# Nanobody mutations against a glyoxalase

The target is glyoxalase from Amycolatopsis antarctica: MAGILVKDHDAAVEWYGRALGRPADTVPMPGYCAEWIIGEGAMIQVVHDPERGGRSSVSLVVPSIDEHIAALREAGIDTPERTTVPGFIHYVTVADPEGNQFTLVESLTGS

The starting nanobody, numbered sequentially along its chain: QVQLVESGGGLVQAGGSLRLSCAASGSIYDDNIMGWYRQAPGKQRELVAAINTGGRTNYADSVKGRFTISRDNAKNTVYLQMNSLKPGDTAVYYCNLLDFDKHGFSEYWGQGTQVTVSS

A model of the two together, with the target as the first chain:
Amino acid sequence: MAGILVKDHDAAVEWYGRALGRPADTVPMPGYCAEWIIGEGAMIQVVHDPERGGRSSVSLVVPSIDEHIAALREAGIDTPERTTVPGFIHYVTVADPEGNQFTLVESLTGS
Amino acid sequence: QVQLVESGGGLVQAGGSLRLSCAASGSIYDDNIMGWYRQAPGKQRELVAAINTGGRTNYADSVKGRFTISRDNAKNTVYLQMNSLKPGDTAVYYCNLLDFDKHGFSEYWGQGTQVTVSS
């Protein structure tokens, strides 16, 4: 489970819906907690915490970073150029509106 | 918080050898990539060599056959054995750590160690 702490929960849920390409999979506590299921026993959880918001960092391993970058840009999310460590990974970090970091990682070692 | 401590730089004559070390202090994840980058005056920082926790390596073409990267996972330490040094290898060498899992991602850089190869 990866937790993103936010001050404005409604705005964050909308932003992460765009960033992840779908609405939250579960909303255990509207206005306070929303969740995206990203694999077996793994999820991204957006949680209301006005004192600690904006300092979280999460990552998501994806099969194609370029496809996800294109989806982010189509959704209106300013996305930098990816970085490559040759033979190992591509990665890119996107900041949400509160400064939390969302990093996409594509492994180059398994193909 | 992770800190990277580099050592082993210095002045060496062309054809000589140096061994760089970089120890990561603090807690790091099981999957990470450690590497060495270098930057000469007026040039962009470039990858020299990288190694993951499983021992997979990659090298810049300019150093293949002369440099060897290795690591000791128990000590979270990466090494760069530099043989057959050339004046063109003169640069500040930086240790890099990409430390991540399915929950987080962090990048760390050392302060750099000068390597000077004289003819």
């Amino acid at each position: 489970m990866a937790g993103i702490l936010v001050k404005d929960h409604d705005a964050a849920v909308e932003w992460y819906g765009r960033a992840l390409g779908r609405p939250a999979d579960t909303v255990p506590m509207p206005g306070y907690c929303a969740e995206w299921i990203i694999g077996e026993g793994a999820m991204i959880q957006v949680v209301h915490d006005p004192e600690r918001g904006g300092r979280s960092s999460v990552s998501l391993v994806v099969p194609s970073i370029d496809e996800h970058i294109a989806a982010l840009r189509e959704a209106g999310i300013d996305t930098p150029e990816r970085t490559t460590v040759p033979g190992f990974i591509h990665y890119v970090t996107v900041a949400d509106p509160e400064g939390n970091q969302f990093t996409l990682v594509e492994s180059l070692t398994g193909s | 918080q992770v800190q990277l401590v580099e050592s082993g730089g210095g002045l060496v004559q062309a054809g000589g050898s140096l061994r760089l070390s970089c120890a990561a202090s603090g807690s790091i994840y099981d999957d990470n990539i450690m590497g060495w980058y270098r930057q000469a005056p007026g040039k962009q920082r470039e990858l020299v060599a990288a190694i993951n926790t499983g021992g997979r390596t990659n090298y810049a073409d300019s150093v293949k056959g002369r440099f060897t990267i290795s690591r000791d996972n128990a000590k979270n330490t990466v090494y760069l054995q530099m043989n057959s040094l050339k004046p063109g290898d003169t640069a500040v060498y930086y240790c890099n750590l990409l430390d991540f899992d399915k929950h987080g991602f962090s990048e760390y850089w050392g302060q750099g160690t000068q390597v000077t190869v004289s003819s």

All structures and effects on binding here are computed, not measured.

1. What happens when the binder's CDR3 takes the mutations Phe100 to Tyr, Asp101 to Gly and Lys102 to Glu? Phe100 rests on target Ile89, Asp101 makes a backbone hydrogen bond to target Ser59, and Lys102 grazes that serine. The step is predicted to improve binding and becomes the incumbent, the best design so far. Tyr100 adds packing on target Val105, a plausible source of the gain. Gly101 keeps the hydrogen bond, which needs no side chain, and Glu102 remains peripheral.

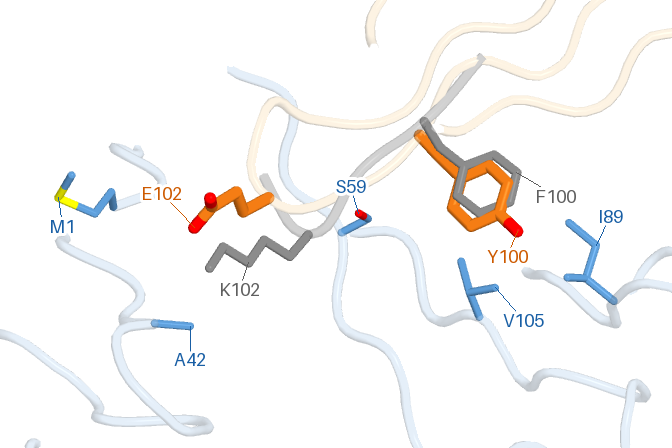
Phe100 to Tyr and Lys102 to Glu near target Ser59, Ile89 and Val105, with old side chains gray, new ones orange and target residues blue. Only one of the repeated predictions is pictured each time, with dashes for its possible hydrogen bonds; the text follows the consensus of the predictions, so the two can differ.

2. How does the incumbent fare with Leu98 to Ile, His103 to Leu and Gly104 to Ser? Leu98 lies against target Tyr91, while the other two only brush the strand around target Ser57. These mutations are predicted to be advantageous and are carried forward. Leu103 nestles among target Met1, Ala2, Ile38, Ala42 and Ile44 and pairs its backbone with target Ser59. Ser104 also bonds to that serine, and Ile98 adds target Ile89. Burying leucine in a hydrophobic pocket probably helps outweigh the backbone bonds lost from binder Gly101 and Phe105.

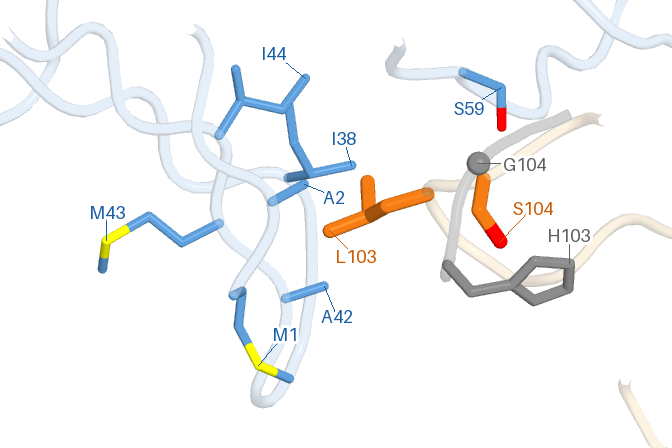
His103 to Leu and Gly104 to Ser near target Met1, Ile38, Ile44 and Ser59, with the old binder laid onto the new pose.

3. What follows from Tyr100 to Val, Glu102 to Ile and Phe105 to Tyr? Tyr100 covers target Ile89 and Val105, Glu102 is peripheral, and Phe105 sits on target Tyr91, Thr103 and Val105. The step is predicted to impair binding severely. Val100 makes no lasting contact, and Tyr105 loses target Val105. Valine is probably too short, and the added hydroxyl may fit poorly.

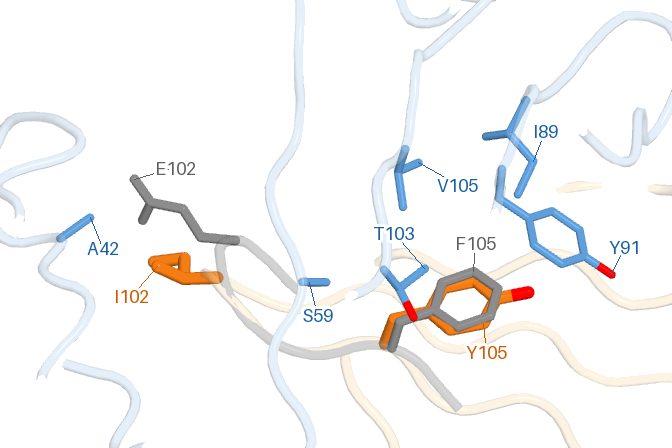
Phe105 to Tyr and Glu102 to Ile near target Ala42, Tyr91, Thr103 and Val105.

4. What about Asp99 to Ser, Leu103 to Phe and Phe105 to Leu? Asp99 has no stable contact, Leu103 occupies the pocket, and Phe105 covers the target's Tyr91 patch. Together they are predicted to be very damaging. Phe103 misses target Met1 and Ile44, and Leu105 misses target Thr103, suggesting that shape matters as well as hydrophobicity.

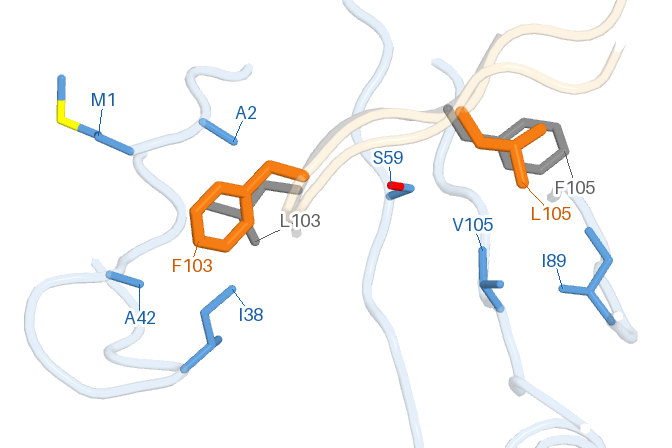
Leu103 to Phe and Phe105 to Leu near target Met1, Ile38, Ala42 and Val105.

5. What is the effect of Asn58 to Ile in CDR2, with Glu102 to Tyr and Leu103 to Ile? Asn58 hydrogen-bonds to the backbone of target Pro86, Glu102 skims the surface, and Leu103 fills the pocket. The combination is predicted to impair binding. Ile58 packs on target Pro86 and Phe88, but Tyr102 finds no partner, and Ile103 loses both its packing and its backbone pairing. Branching next to the backbone may hinder entry into the pocket.

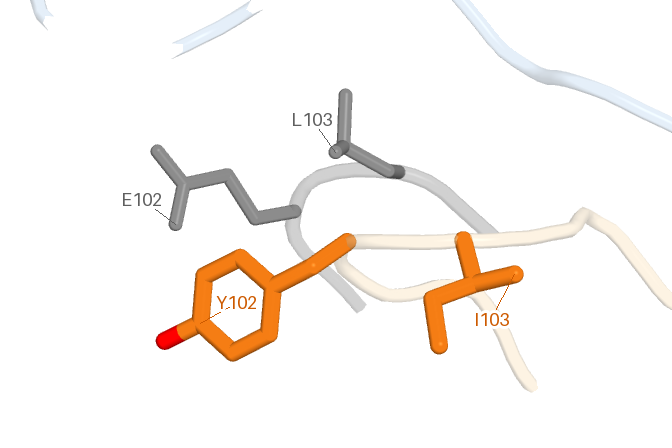
Leu103 to Ile and Glu102 to Tyr, with the old binder laid onto the new pose and no target residue close enough to draw.

6. How do Ala50 to Arg, Glu102 to Arg and Phe105 to Asp perform? Ala50, in CDR2, touches target Phe88, Glu102 lies at the margin, and Phe105 rests on the Tyr91 patch. They are predicted to be severely damaging, and no reliable complex emerges. Placing charges at two nonpolar contacts is a likely cause, since burying a charge is costly.

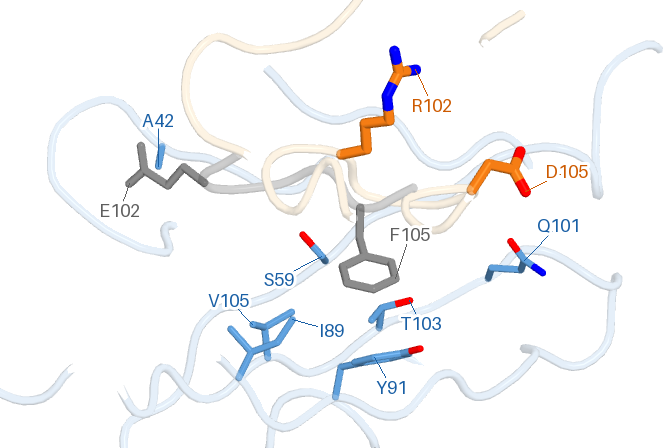
Phe105 to Asp and Glu102 to Arg near target Ala42, Tyr91 and Val105, with the variant laid onto the earlier design's pose.

7. What comes of Ala50 to Ile, Arg56 to Trp and Leu103 to Trp? Ala50 and Arg56 meet target Phe88, Arg56 also reaches target Thr109, and Leu103 sits in the pocket. This step is predicted to impair binding greatly. Ile50 gains target Val85 and Pro86, but Trp56 loses Thr109, and Trp103 packs only on target Ile38 and Ala42. Tryptophan may be too bulky to settle in.

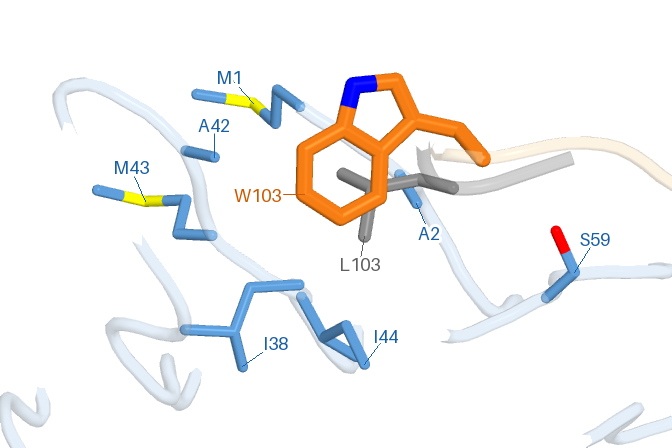
Leu103 to Trp near target Met1, Ile38, Ala42 and Ile44.

8. How does binding respond to Arg56 to Ile, Asn58 to Leu and Phe105 to Thr? The old residues contact target Phe88 and Thr109, the Pro86 backbone, and the Tyr91 patch, respectively. The change is predicted to be highly damaging, and the binder's placement becomes uncertain. Small, polar threonine probably cannot replace the ring, though the CDR2 mutations may contribute.

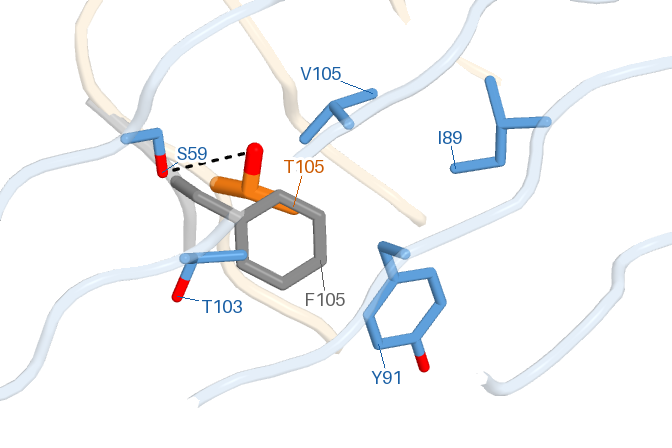
Phe105 to Thr near target Tyr91, Thr103 and Val105.

9. What of Tyr29 to Ser in CDR1, with Tyr100 to Phe and Leu103 to Phe? Tyr29 makes no lasting contact, Tyr100 spans target Ile89 and Val105, and Leu103 holds the pocket. The trio is predicted to impair binding. Phe100 gives up Val105, and Phe103 packs only on target Met1 and Ala2. Either loss could explain the decline.

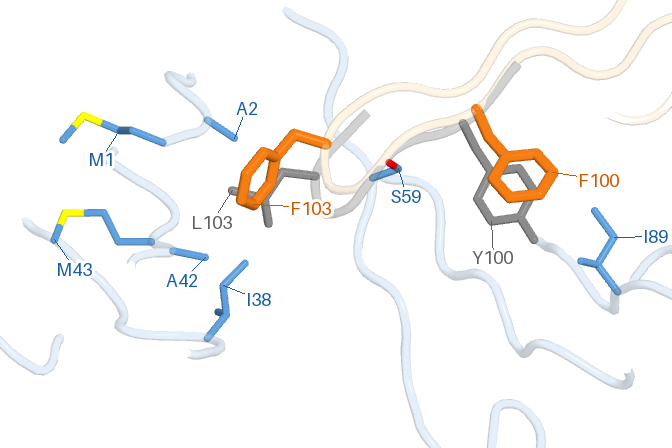
Leu103 to Phe and Tyr100 to Phe near target Met1, Ala2, Ile38 and Ile89.

10. Where do Ile33 to His, Thr57 to Leu and Phe105 to Thr lead? Ile33, in CDR1, lies on target Phe88 and Ile89, Thr57 grazes Phe88, and Phe105 covers the Tyr91 patch. They are predicted to impair binding sharply, leaving no dependable binding geometry. Two hydrophobic contacts turn polar at once, and either may be responsible.

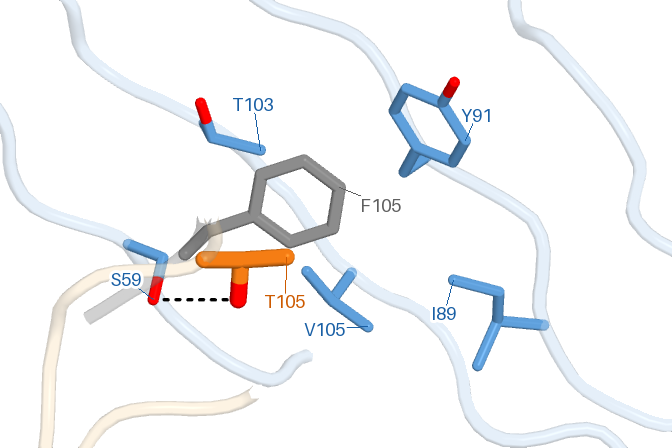
Phe105 to Thr near target Ile89, Tyr91 and Val105.

11. What results from Leu103 to Gly, Ser104 to Asp and Glu107 to Asp? Leu103 fills the pocket, Ser104 bonds to target Ser59, and Glu107 bonds to target Tyr91. The set is predicted to be damaging. All three positions keep their hydrogen bonds, but glycine leaves the pocket empty, which suggests that those bonds cannot substitute for packing.

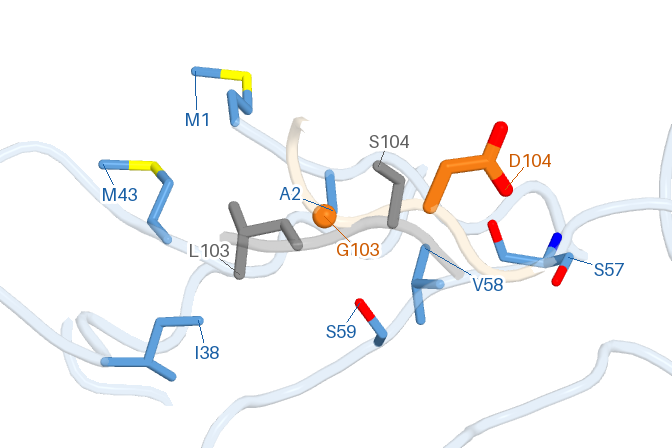
Leu103 to Gly and Ser104 to Asp near target Met1, Ile38 and Ser59.

12. How do Thr57 to Leu, Asn58 to Tyr and Gly101 to Gln compare with the incumbent? Thr57 brushes target Phe88, Asn58 bonds to the target's Pro86 backbone, and Gly101 skims target Ser59 and Val61. The step is predicted to improve binding and becomes the incumbent. Tyr58 packs on Pro86, binder framework residue Leu47 shifts from Pro86 to target Val85, and Leu57 and Gln101 remain marginal. Aromatic rings pair well with proline, which may explain the gain, although no variant isolates it.

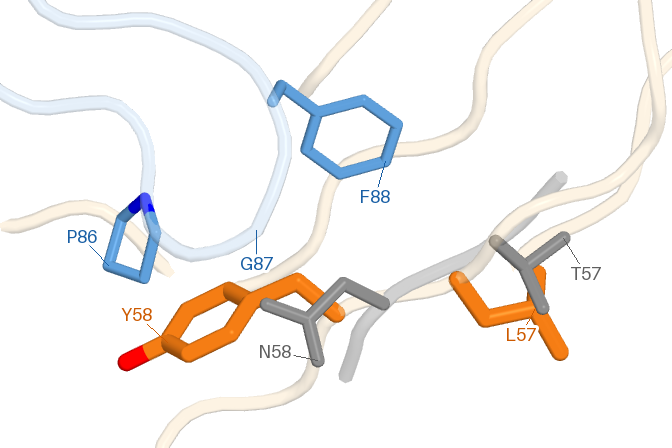
Asn58 to Tyr and Thr57 to Leu near target Pro86, Gly87 and Phe88.

13. What happens with Tyr58 to Asn, Leu103 to Phe and Glu107 to Asp? Tyr58 rests on target Pro86, Leu103's pocket now includes target Met43, and Glu107 both bonds to and packs on target Tyr91. These are predicted to be strongly damaging. Asn58 trades packing for its former hydrogen bond, Phe103 misses target Met43 and Ile44, and the shorter Asp107 keeps only its bond. The packing losses probably add up.

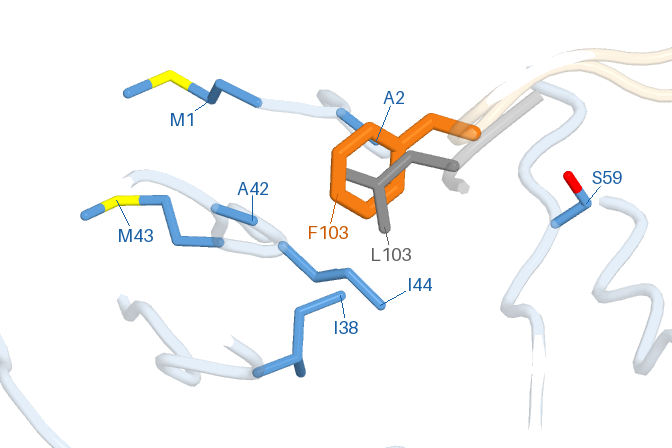
Leu103 to Phe near target Ile38, Met43, Ile44 and Ser59.

14. What do Leu57 to Phe, Tyr58 to Phe and Ile98 to Met do? Leu57 grazes target Phe88, Tyr58 lies on target Pro86, and Ile98 touches target Ile89 and Tyr91. They are predicted to impair binding. Phe57 and Phe58 keep the same partners, Met98 exchanges Ile89 for target Val85, and binder Leu47 loses Val85. These modest shifts do not clearly explain the result.

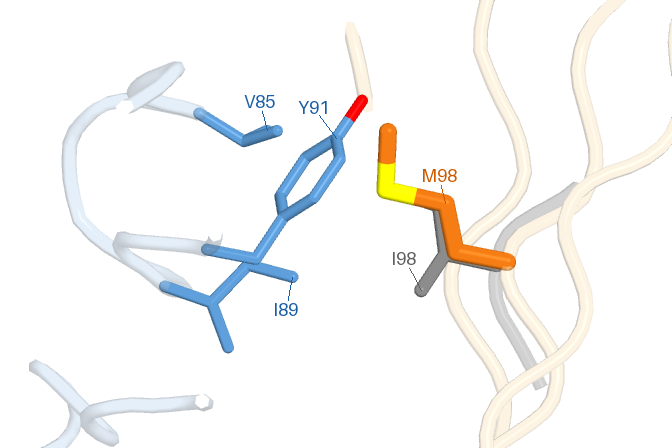
Ile98 to Met near target Val85, Ile89 and Tyr91.

15. How does the design take Ile33 to Ser, Leu57 to Tyr and Glu107 to Leu? Ile33 contacts target Phe88 and Ile89, Leu57 is marginal, and Glu107 engages target Tyr91. The step is predicted to be very damaging, and the complex cannot be modelled with confidence. Serine probably covers too little hydrophobic surface, and leucine's side chain cannot hydrogen-bond to Tyr91.

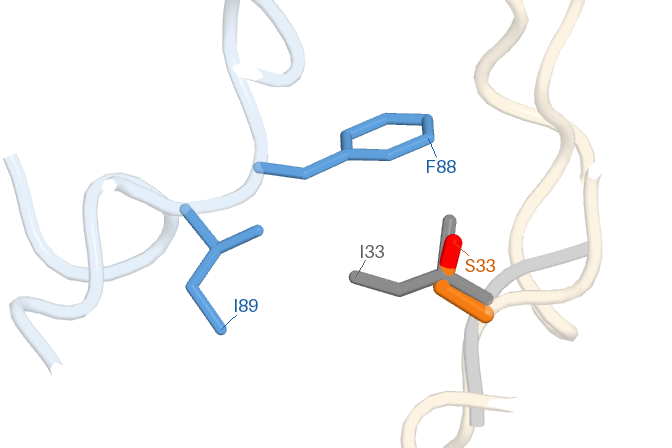
Ile33 to Ser near target Phe88 and Ile89.

16. What is the effect of Tyr58 to Asn, Glu102 to Leu and Leu103 to Phe? Tyr58 covers target Pro86, Glu102 has only glancing contacts, and Leu103 fills the pocket. The mutations are predicted to impair binding severely. Asn58 again gives up packing, and Leu102 stays peripheral. Phe103 touches much of the pocket and adds target Val58, but still misses target Ile44. As in step 13, the changes at binder positions 58 and 103 may share the blame.

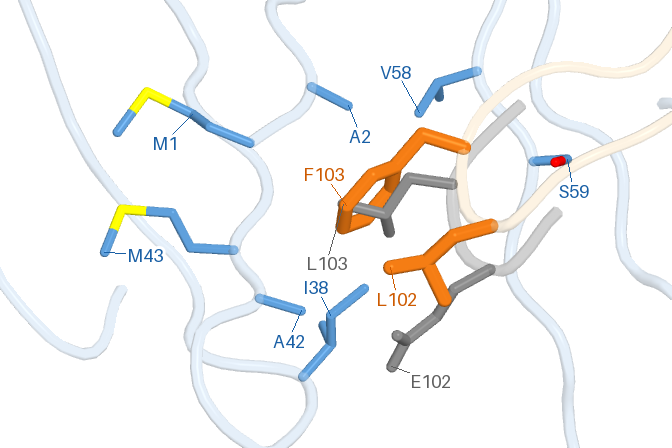
Leu103 to Phe and Glu102 to Leu near target Ile38, Ala42, Met43 and Val58.

The best design overall combines steps 1, 2 and 12, and is predicted to bind far better than the start, with a confidently modelled interface: QVQLVESGGGLVQAGGSLRLSCAASGSIYDDNIMGWYRQAPGKQRELVAAINTGGRLYYADSVKGRFTISRDNAKNTVYLQMNSLKPGDTAVYYCNLIDYQELSFSEYWGQGTQVTVSS

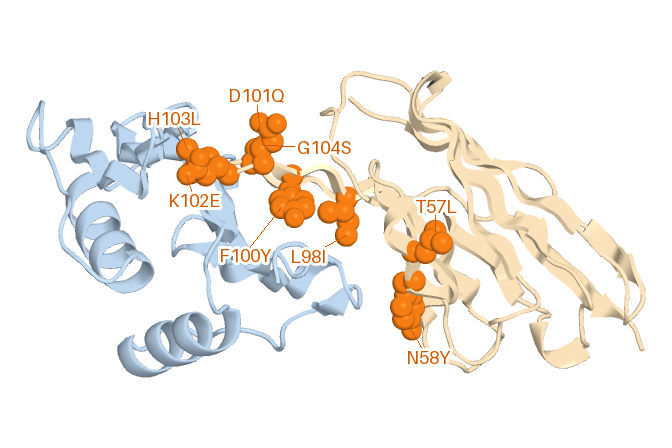
The final complex, with the target pale blue, the binder pale orange and side chains that differ from the start as orange spheres.

Because mutations always came in threes, preferences at single positions are inferences. The predictions favor a CDR3 that hydrogen-bonds through its backbone to target Ser59 and anchors two hydrophobic side chains. Leu103 fills the pocket of target Met1, Ala2, Ile38, Ala42, Met43 and Ile44, and Phe105 covers target Tyr91, Thr103 and Val105. Around them, the binder's Ile33, Ile98 and Tyr100 pack on target Ile89, and Glu107 bonds to target Tyr91. In CDR2, a small Ala50 and a long Arg56 meet target Phe88, while the ring of Tyr58 lies on target Pro86. The predictions disfavor aromatic, beta-branched or absent side chains at binder position 103, every replacement tried for Phe105, and polar or charged residues at 33 and 50.